Target, a 3-hydroxyacyl-ACP dehydratase from the PVC group: MTDCTHDMACPFPAAAFIPHEKPMLAIEEVLAYSPTSGAVRLTVPAEAWFVRADGSWDPISGIEMMAQAAAAHERLTRPHPGSGPVKGLLVGVRKYTVKGRARVGDVLAIHAIRTADFGNFAIMEGRILRGEECLAEAELKFWHE

Starting binder: GMSIEQIFELSMKKLEKKFGKDNVANLRRPLKAKLASVKDKKELERLANKALKAMGEEEDEDLNVVLPSGFFAQ

Predicted starting complex, target first:
């Protein structure tokens, strides 16, 4: 392939673009993406490391959900010809705010929007939506090479 | 620099201080398992130490953490 910027038909599995595997892998399909933004689906399963016995999510899990969405988007959109695999790490979390509660069966859209890109850092806004309701948000900092 | 295990533990302690140990415990275990499964830990460690050096000090409510959540292999 001569150009990594050709759009893929959505939806498609996000797992192909990040090294995460079950049981840690939480995100499912890429719903949409552009050069600066993306959204992935997560339908809250009956059993997962982030689901409590009462069927509600563990709120700390939103950090990881947004991190996986942002990582997948960075992999999709950062061509890196001639230097080998693109590498990156979540290196910061700011303003993580839980505004609502996710439960088993909820269909979540996890958005990541790149708002700044300087040197080896990218700043991403993350949001977790159920329909139009925002359940959580944060600013994420990634280091990449 | 620090080992990747030391970096991971520092990151977990920062999250625990902010959110409480019990709240973070359910994230710690699967992230530690993910860390154990990384094929090239030496490269992850190199990358993590570079990122930490470049970030410098952390202020207020923000957290400088290094988690395997973002490690890519293209």
């Amino acid at each position: 392939m001569t150009d990594c910027t050709h759009d893929m038909a959505c939806p498609f599995p996000a797992a192909a673009f990040i090294p995460h595997e079950k049981p840690m892998l939480a995100i499912e399909e890429v719903l949409a993406y552009s050069p600066t933004s993306g959204a992935v689906r997560l339908t809250v399963p009956a059993e997962a490391w982030f689901v409590r016995a009462d069927g509600s999510w563990d709120p700390i899990s939103g950090i990881e959900m947004m991190a996986q969405a942002a990582a997948a988007h960075e992999r999709l959109t950062r061509p890196h010809p001639g230097s080998g695999p693109v590498k990156g790490l979540l290196v910061g979390v700011r303003k993580y705010t839980v505004k609502g509660r996710a439960r088993v069966g909820d269909v979540l859209a996890i958005h990541a929007i790149r708002t700044a890109d300087f040197g080896n850092f990218a700043i991403m806004e993350g949001r977790i939506l159920r329909g139009e309701e925002c359940l959580a948000e944060a600013e994420l900092k990634f280091w990449h090479e | 620099g620090m080992s990747i295990e030391q970096i991971f533990e520092l990151s977990m302690k920062k999250l625990e201080k902010k959110f409480g140990k019990d709240n973070v415990a359910n994230l710690r275990r699967p992230l530690k398992a993910k860390l154990a499964s990384v094929k090239d830990k030496k490269e992850l460690e190199r990358l993590a130490n570079k990122a930490l050096k470049a970030m410098g000090e952390e202020e207020d409510e923000d957290l400088n953490v290094v988690l395997p959540s973002g490690f890519f292999a293209q």

The site centered on the target's strand from G88 to R94. The binder's C-terminal loop paired with it backbone to backbone, while helix 3 covered the target's L89, V91, F121 and W143. Helices 1 and 2 reached a neighboring patch formed by the target's M24, W49, I60 and Y96. None of these binders was made or assayed, so every structure and outcome is a prediction.

The first candidate combined L47->I in helix 3 with P68->R in the loop and was predicted to be harmful. Leucine had lain against the target's K87, W143 and E145, whereas isoleucine met K87 and L89. Arginine, like the proline before it, only grazed the target. The binder's L63 also lost its backbone hydrogen bond to the target's V93, so both helix packing and strand pairing may have suffered.

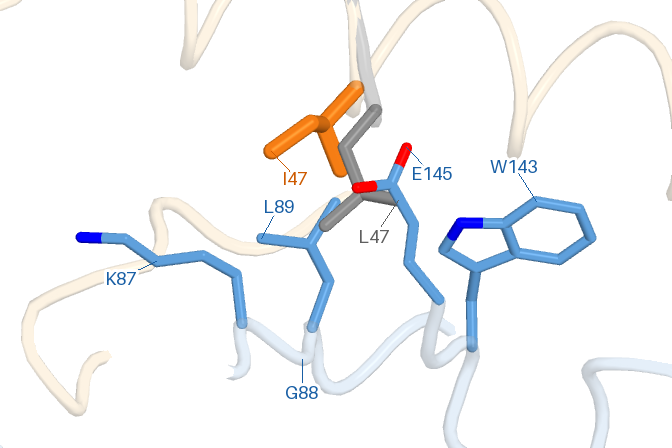
L47->I beside the target's K87, L89, W143 and E145, with the old side chain gray, the new one orange and target residues blue. These views use one predicted model apiece and draw its polar contacts as dashes; a bond that most other predictions lack is treated as absent in the text.

R46->H, in helix 3, was predicted to be harmless, though no improvement. Arginine had formed a salt bridge with the target's E145 but also sat near the like charge of K87. Histidine made no lasting contact, and giving up an attraction together with a repulsion may have evened out.

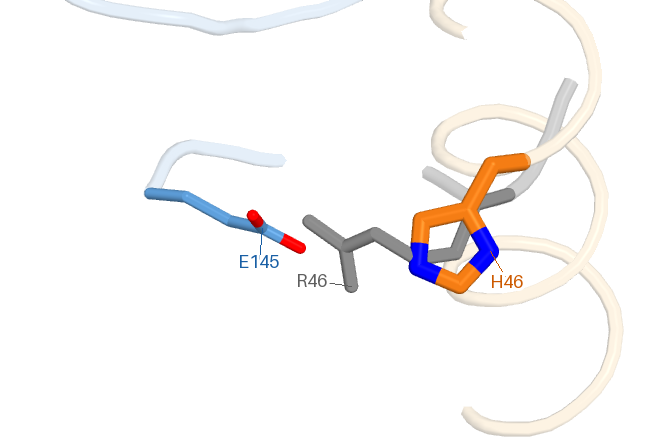
R46->H with the target's E145.

Pairing F19->M in helix 1 with V65->T in the loop left expected affinity about the same. Methionine kept phenylalanine's contacts with the target's I60 and Y96 and also reached I63. Threonine, branched like valine, preserved the backbone hydrogen bond to the target's V91. The starting binder remained the current lead.

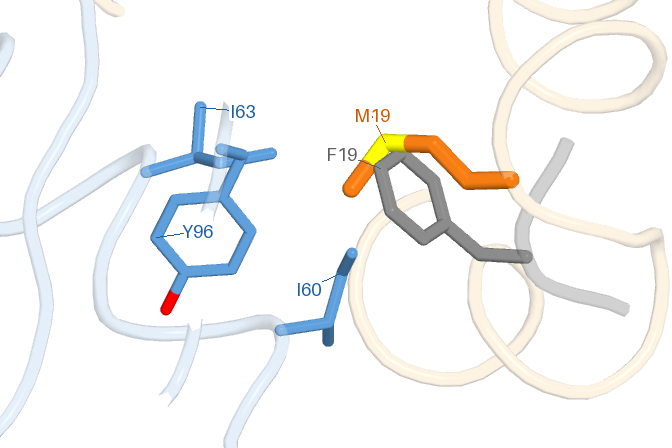
F19->M with the target's I60, I63 and Y96.

The calculation strongly disfavored a candidate carrying V24->K and K34->Q in helix 2, A51->P in helix 3 and V65->L in the loop. No reliable binding arrangement emerged. The binder's V24 had rested on the target's I60, and A51 on W143. A charge at a nonpolar contact and a proline within a helix were both plausible causes, but the edits could not be separated.

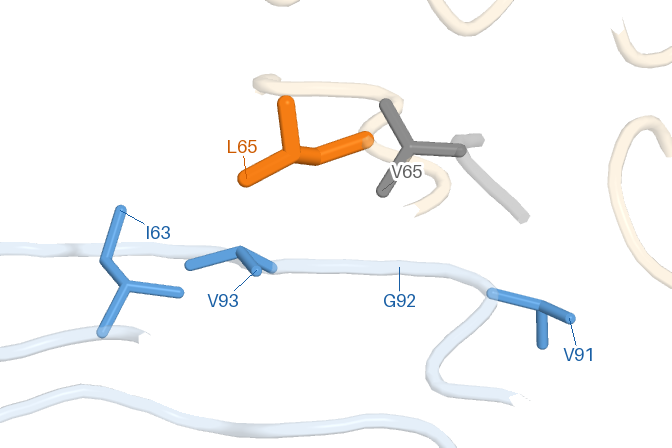
V65->L with the target's I63, V91, G92 and V93.

A48->F, alone in helix 3, was predicted to be very harmful, and the complex could not be modelled with confidence. Alanine had only brushed the target's L89. A phenyl ring probably needed more room than existed there, since a light contact need not mean an empty pocket.

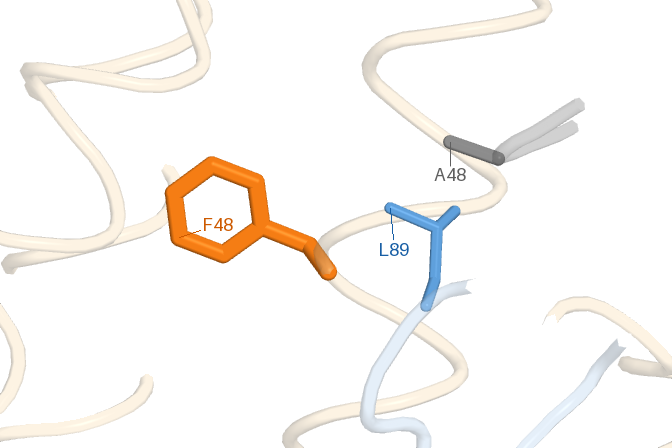
A48->F, laid onto the earlier design's pose, with the target's L89.

L47->H in helix 3, together with Q74->S at the C terminus, was expected to reduce affinity. Histidine retained the target's W143 and E145 and exchanged K87 for L89. Serine gave up glutamine's packing against the target's P85 for a hydrogen bond to the G84 backbone. A polar ring may have suited the greasy surface less well than leucine, although the terminal edit could also have been responsible.

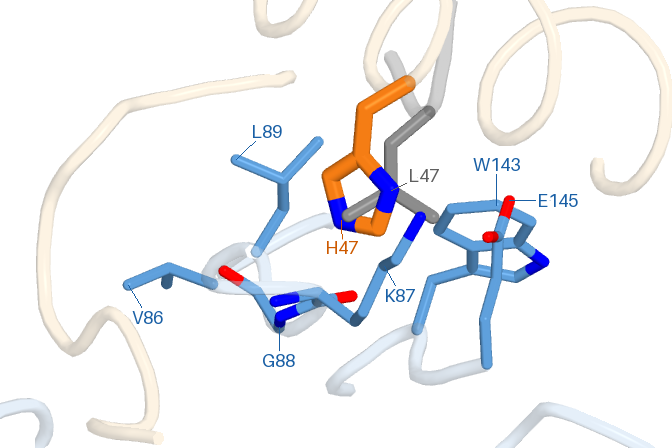
L47->H with the target's K87, L89, W143 and E145.

The loop edit F71->Y was favored by the calculation and became the current lead. Both rings lay against the target's L89, but tyrosine lacked the backbone hydrogen bond to G88 that phenylalanine had made. The added hydroxyl had no evident partner, so the contacts did not explain the gain.

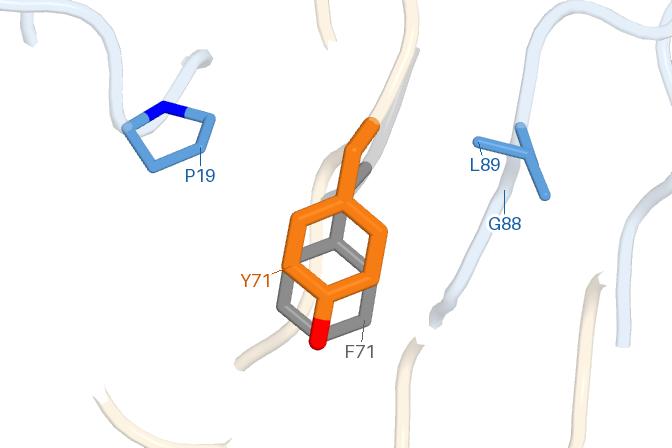
F71->Y with the target's P19, G88 and L89.

Next came L27->A in helix 2 and A51->L in helix 3, a pair predicted to be very harmful. Leucine at 51 spread over the target's V91, F121 and W143. Alanine at 27 kept the target's I60 and made a backbone hydrogen bond to D58, but no longer covered W49, and the binder's N26 lost its own bond to D58. Loosening helix 2 may have cost more than the extra bulk in helix 3 could repay.

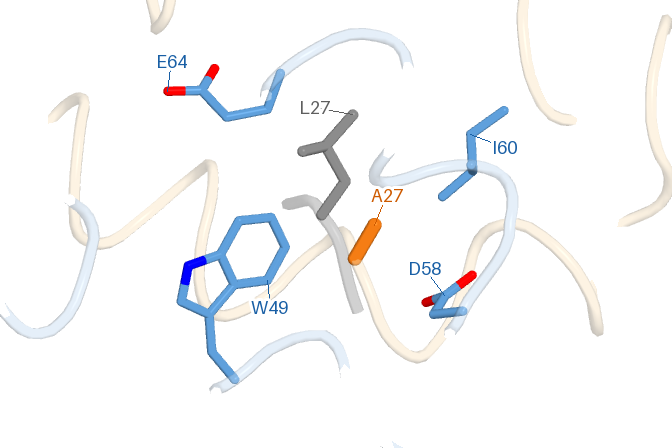
L27->A with the target's W49, D58, I60 and E64.

F72->Y and Q74->N, near the end of the loop, were together expected to enhance affinity, and both entered the current lead. Tyrosine occupied the same niche as phenylalanine, among the target's A71, E74, R75, V86, K87, G88 and F142. Asparagine held on to the target's P85 and the backbone bond to V86, and added packing against R75. That contact may have helped, as may a hydroxyl in a partly charged niche, even though the binder's L67 lost its backbone bond to the target's L90.

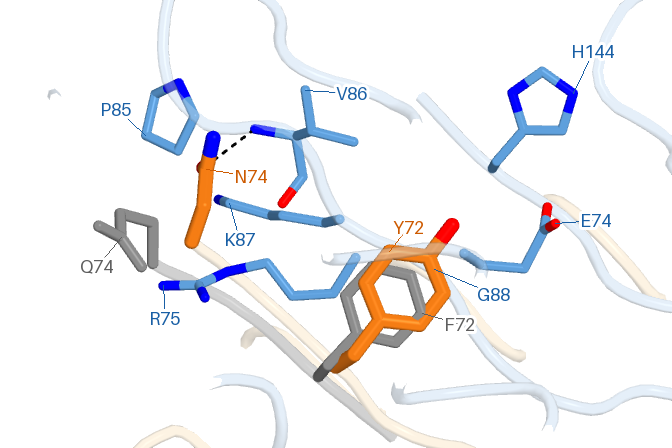
F72->Y and Q74->N with the target's E74, R75, P85, V86, K87 and G88.

A candidate with P30->G in helix 2 and N64->D, P68->L and A73->L in the loop was disfavored. Proline at 30 had nestled against the target's M24 and W49, whereas glycine scarcely reached M24. Aspartate gained a backbone hydrogen bond to the target's V93, and leucine at 73 bonded to the V86 backbone and lay against K87. Position 68 stayed peripheral. Glycine's lost packing and poor helix propensity may have outweighed these additions.

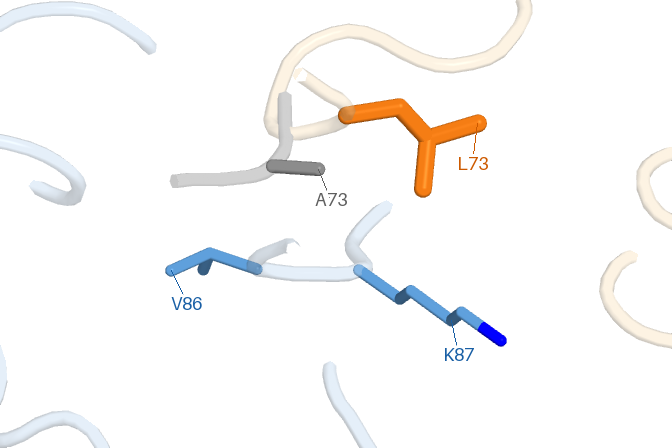
A73->L with the target's V86 and K87.

F19->Y in helix 1, P30->A in helix 2, and A51->I and A54->E in helix 3 were jointly predicted to be helpful, and all were carried into the current lead. Tyrosine kept the ring contacts with the target's I60 and Y96 and added a hydrogen bond to the Y96 backbone. Alanine at 30 preserved the packing on the target's M24 and W49. Isoleucine offered more nonpolar surface to the target's V91 and W143, while glutamate largely withdrew from F121 and W143. The new hydrogen bond and fuller packing were plausible contributors, but no edit could be credited alone.

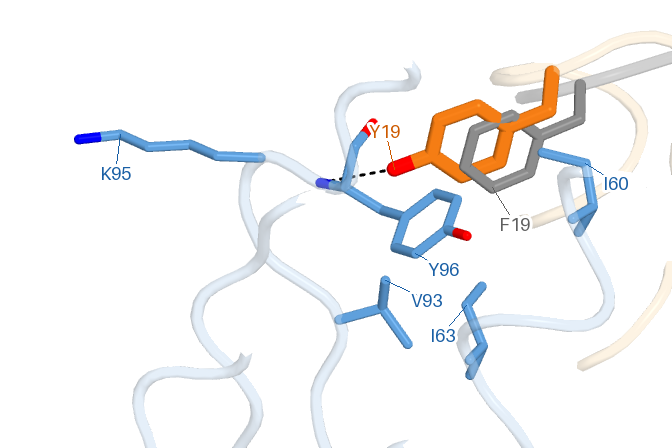
F19->Y with the target's I60, I63, V93, K95 and Y96.

L47->F in helix 3 with P68->A in the loop was expected to reduce affinity sharply. Phenylalanine stayed on the target's W143 but left L89 for K87. Alanine settled against the target's L90, while the binder's S69 lost its packing there and V65 lost its packing on V91. A bulkier ring, a loop freed from proline's constraint, or both may have disturbed the fit along the strand.

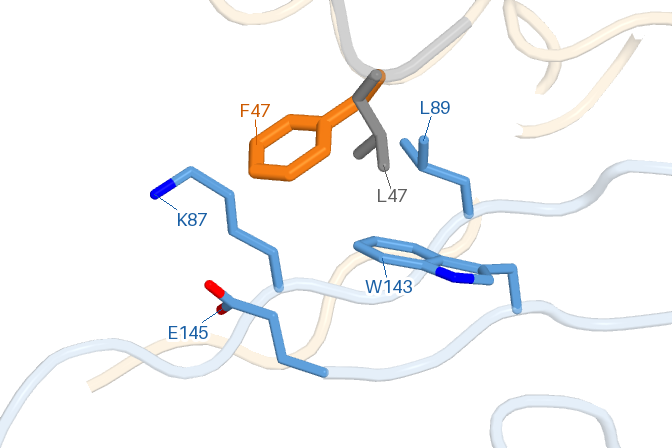
L47->F with the target's K87, L89, W143 and E145.

Also strongly disfavored was the combination of L44->F and E54->M in helix 3 with P68->L and S69->F in the loop. Phenylalanine at 44 still met the target's L89, methionine gained W143, and position 68 remained marginal. Serine had hydrogen-bonded to the target's E64 and packed against L90, whereas its replacement merely skimmed G88 and L89. Losing that small polar anchor offered one explanation.

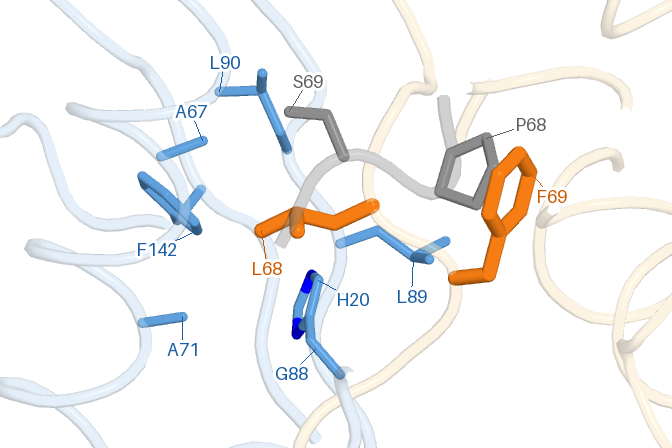
S69->F and P68->L, with the old binder laid onto the new pose, near the target's H20, G88, L89 and L90.

The loop edits E58->L and L63->F were predicted to be harmful. Neither residue at 58 engaged the target steadily, and phenylalanine at 63 reproduced leucine's packing and backbone bond with the target's V93. The binder's V65 slipped off the target's L90, but otherwise the contacts gave little reason for the decline.

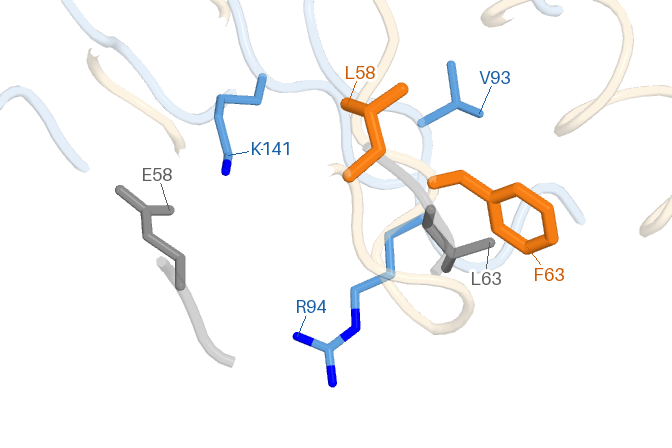
L63->F and E58->L with the target's V93, R94 and K141.

Expected affinity also fell with V65->L and S69->G, both in the loop. Leucine kept the backbone bond to the target's V91, but its side chain moved from L90 and V91 to V93. Glycine surrendered the hydrogen bond to the target's E64 and the contact with L90. Valine and threonine favor extended strands, which may explain why the earlier threonine candidate was tolerated, although the loss of serine could equally account for this result.

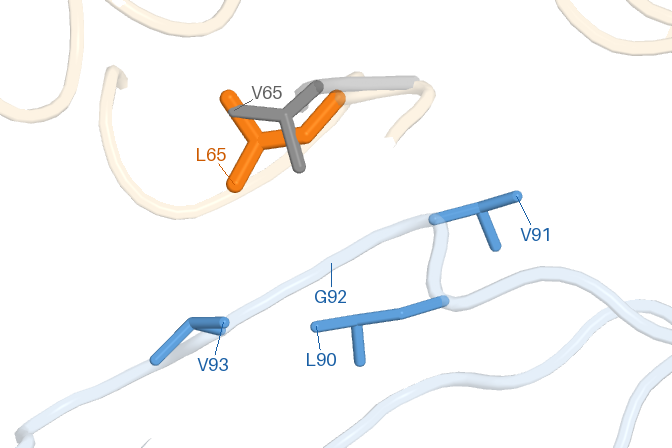
V65->L with the target's L90, V91, G92 and V93.

The calculation disfavored D60->Q with L67->V, another pair in the loop. Glutamine gained packing against the target's R94, which aspartate had hardly reached. Valine, however, lacked the backbone bond to the target's L90 that leucine made in the current lead, and the binder's V65 and S69 lost their packing on the strand. The edits seemed to loosen the middle of the loop.

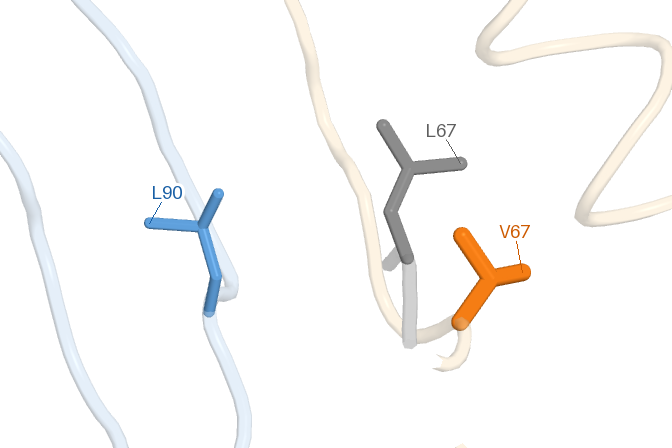
L67->V with the target's L90.

L27->H in helix 2, L47->E and E54->K in helix 3, and L67->V in the loop were predicted to be very harmful together. Histidine left the target's W49 for I60. Glutamate lost L89 and barely reached W143, lysine found no stable partner, and valine again lacked the bond to the target's L90. The binder's M55 also came away from the target's F121. Nonpolar contacts thinned across the site, probably in part because polar groups had replaced leucines.

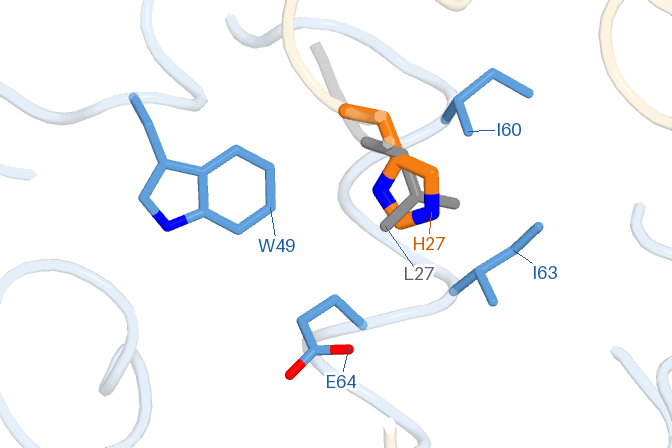
L27->H with the target's W49, I60, I63 and E64.

The best design overall carried F19->Y, P30->A, A51->I, A54->E, F71->Y, F72->Y and Q74->N. It had a confidently modelled interface and was strongly favored over the starting binder.

Final binder: GMSIEQIFELSMKKLEKKYGKDNVANLRRALKAKLASVKDKKELERLANKILKEMGEEEDEDLNVVLPSGYYAN

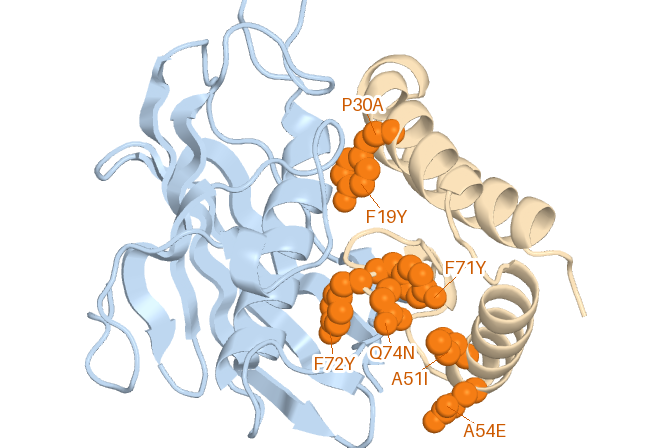
The final complex, with the target pale blue, the binder pale orange and side chains that differ from the start as orange spheres.

For this target, the predictions favor a loop that pairs with the exposed strand, with binder positions 63, 65 and 67 making backbone hydrogen bonds to the target's V93, V91 and L90. Leucine suits 63 and 67, a compact branched residue suits 65, and serine at 69 can reach the target's E64. Tyrosine is favored at 71, the only gain traced to a single edit, while tyrosine at 72 and asparagine at 74 are supported as a pair.

The calculation also favors a nonpolar face on helix 3, with the binder's L44, L47, I51 and M55 covering the target's L89, V91, F121 and W143, and the binder's E43 forming a salt bridge with the target's K87 at the rim. On the neighboring patch, it favors tyrosine at 19 against the target's I60 and Y96, leucine at 27 against W49, and at least a methyl group at 30 against M24 and W49.

The clearest thing to avoid is a large ring at binder position 48. Glycine at 30 and proline at 51 also look risky, as does replacing the binder's L27, L47, L67, P68 or S69, though those warnings all rest on candidates with more than one edit.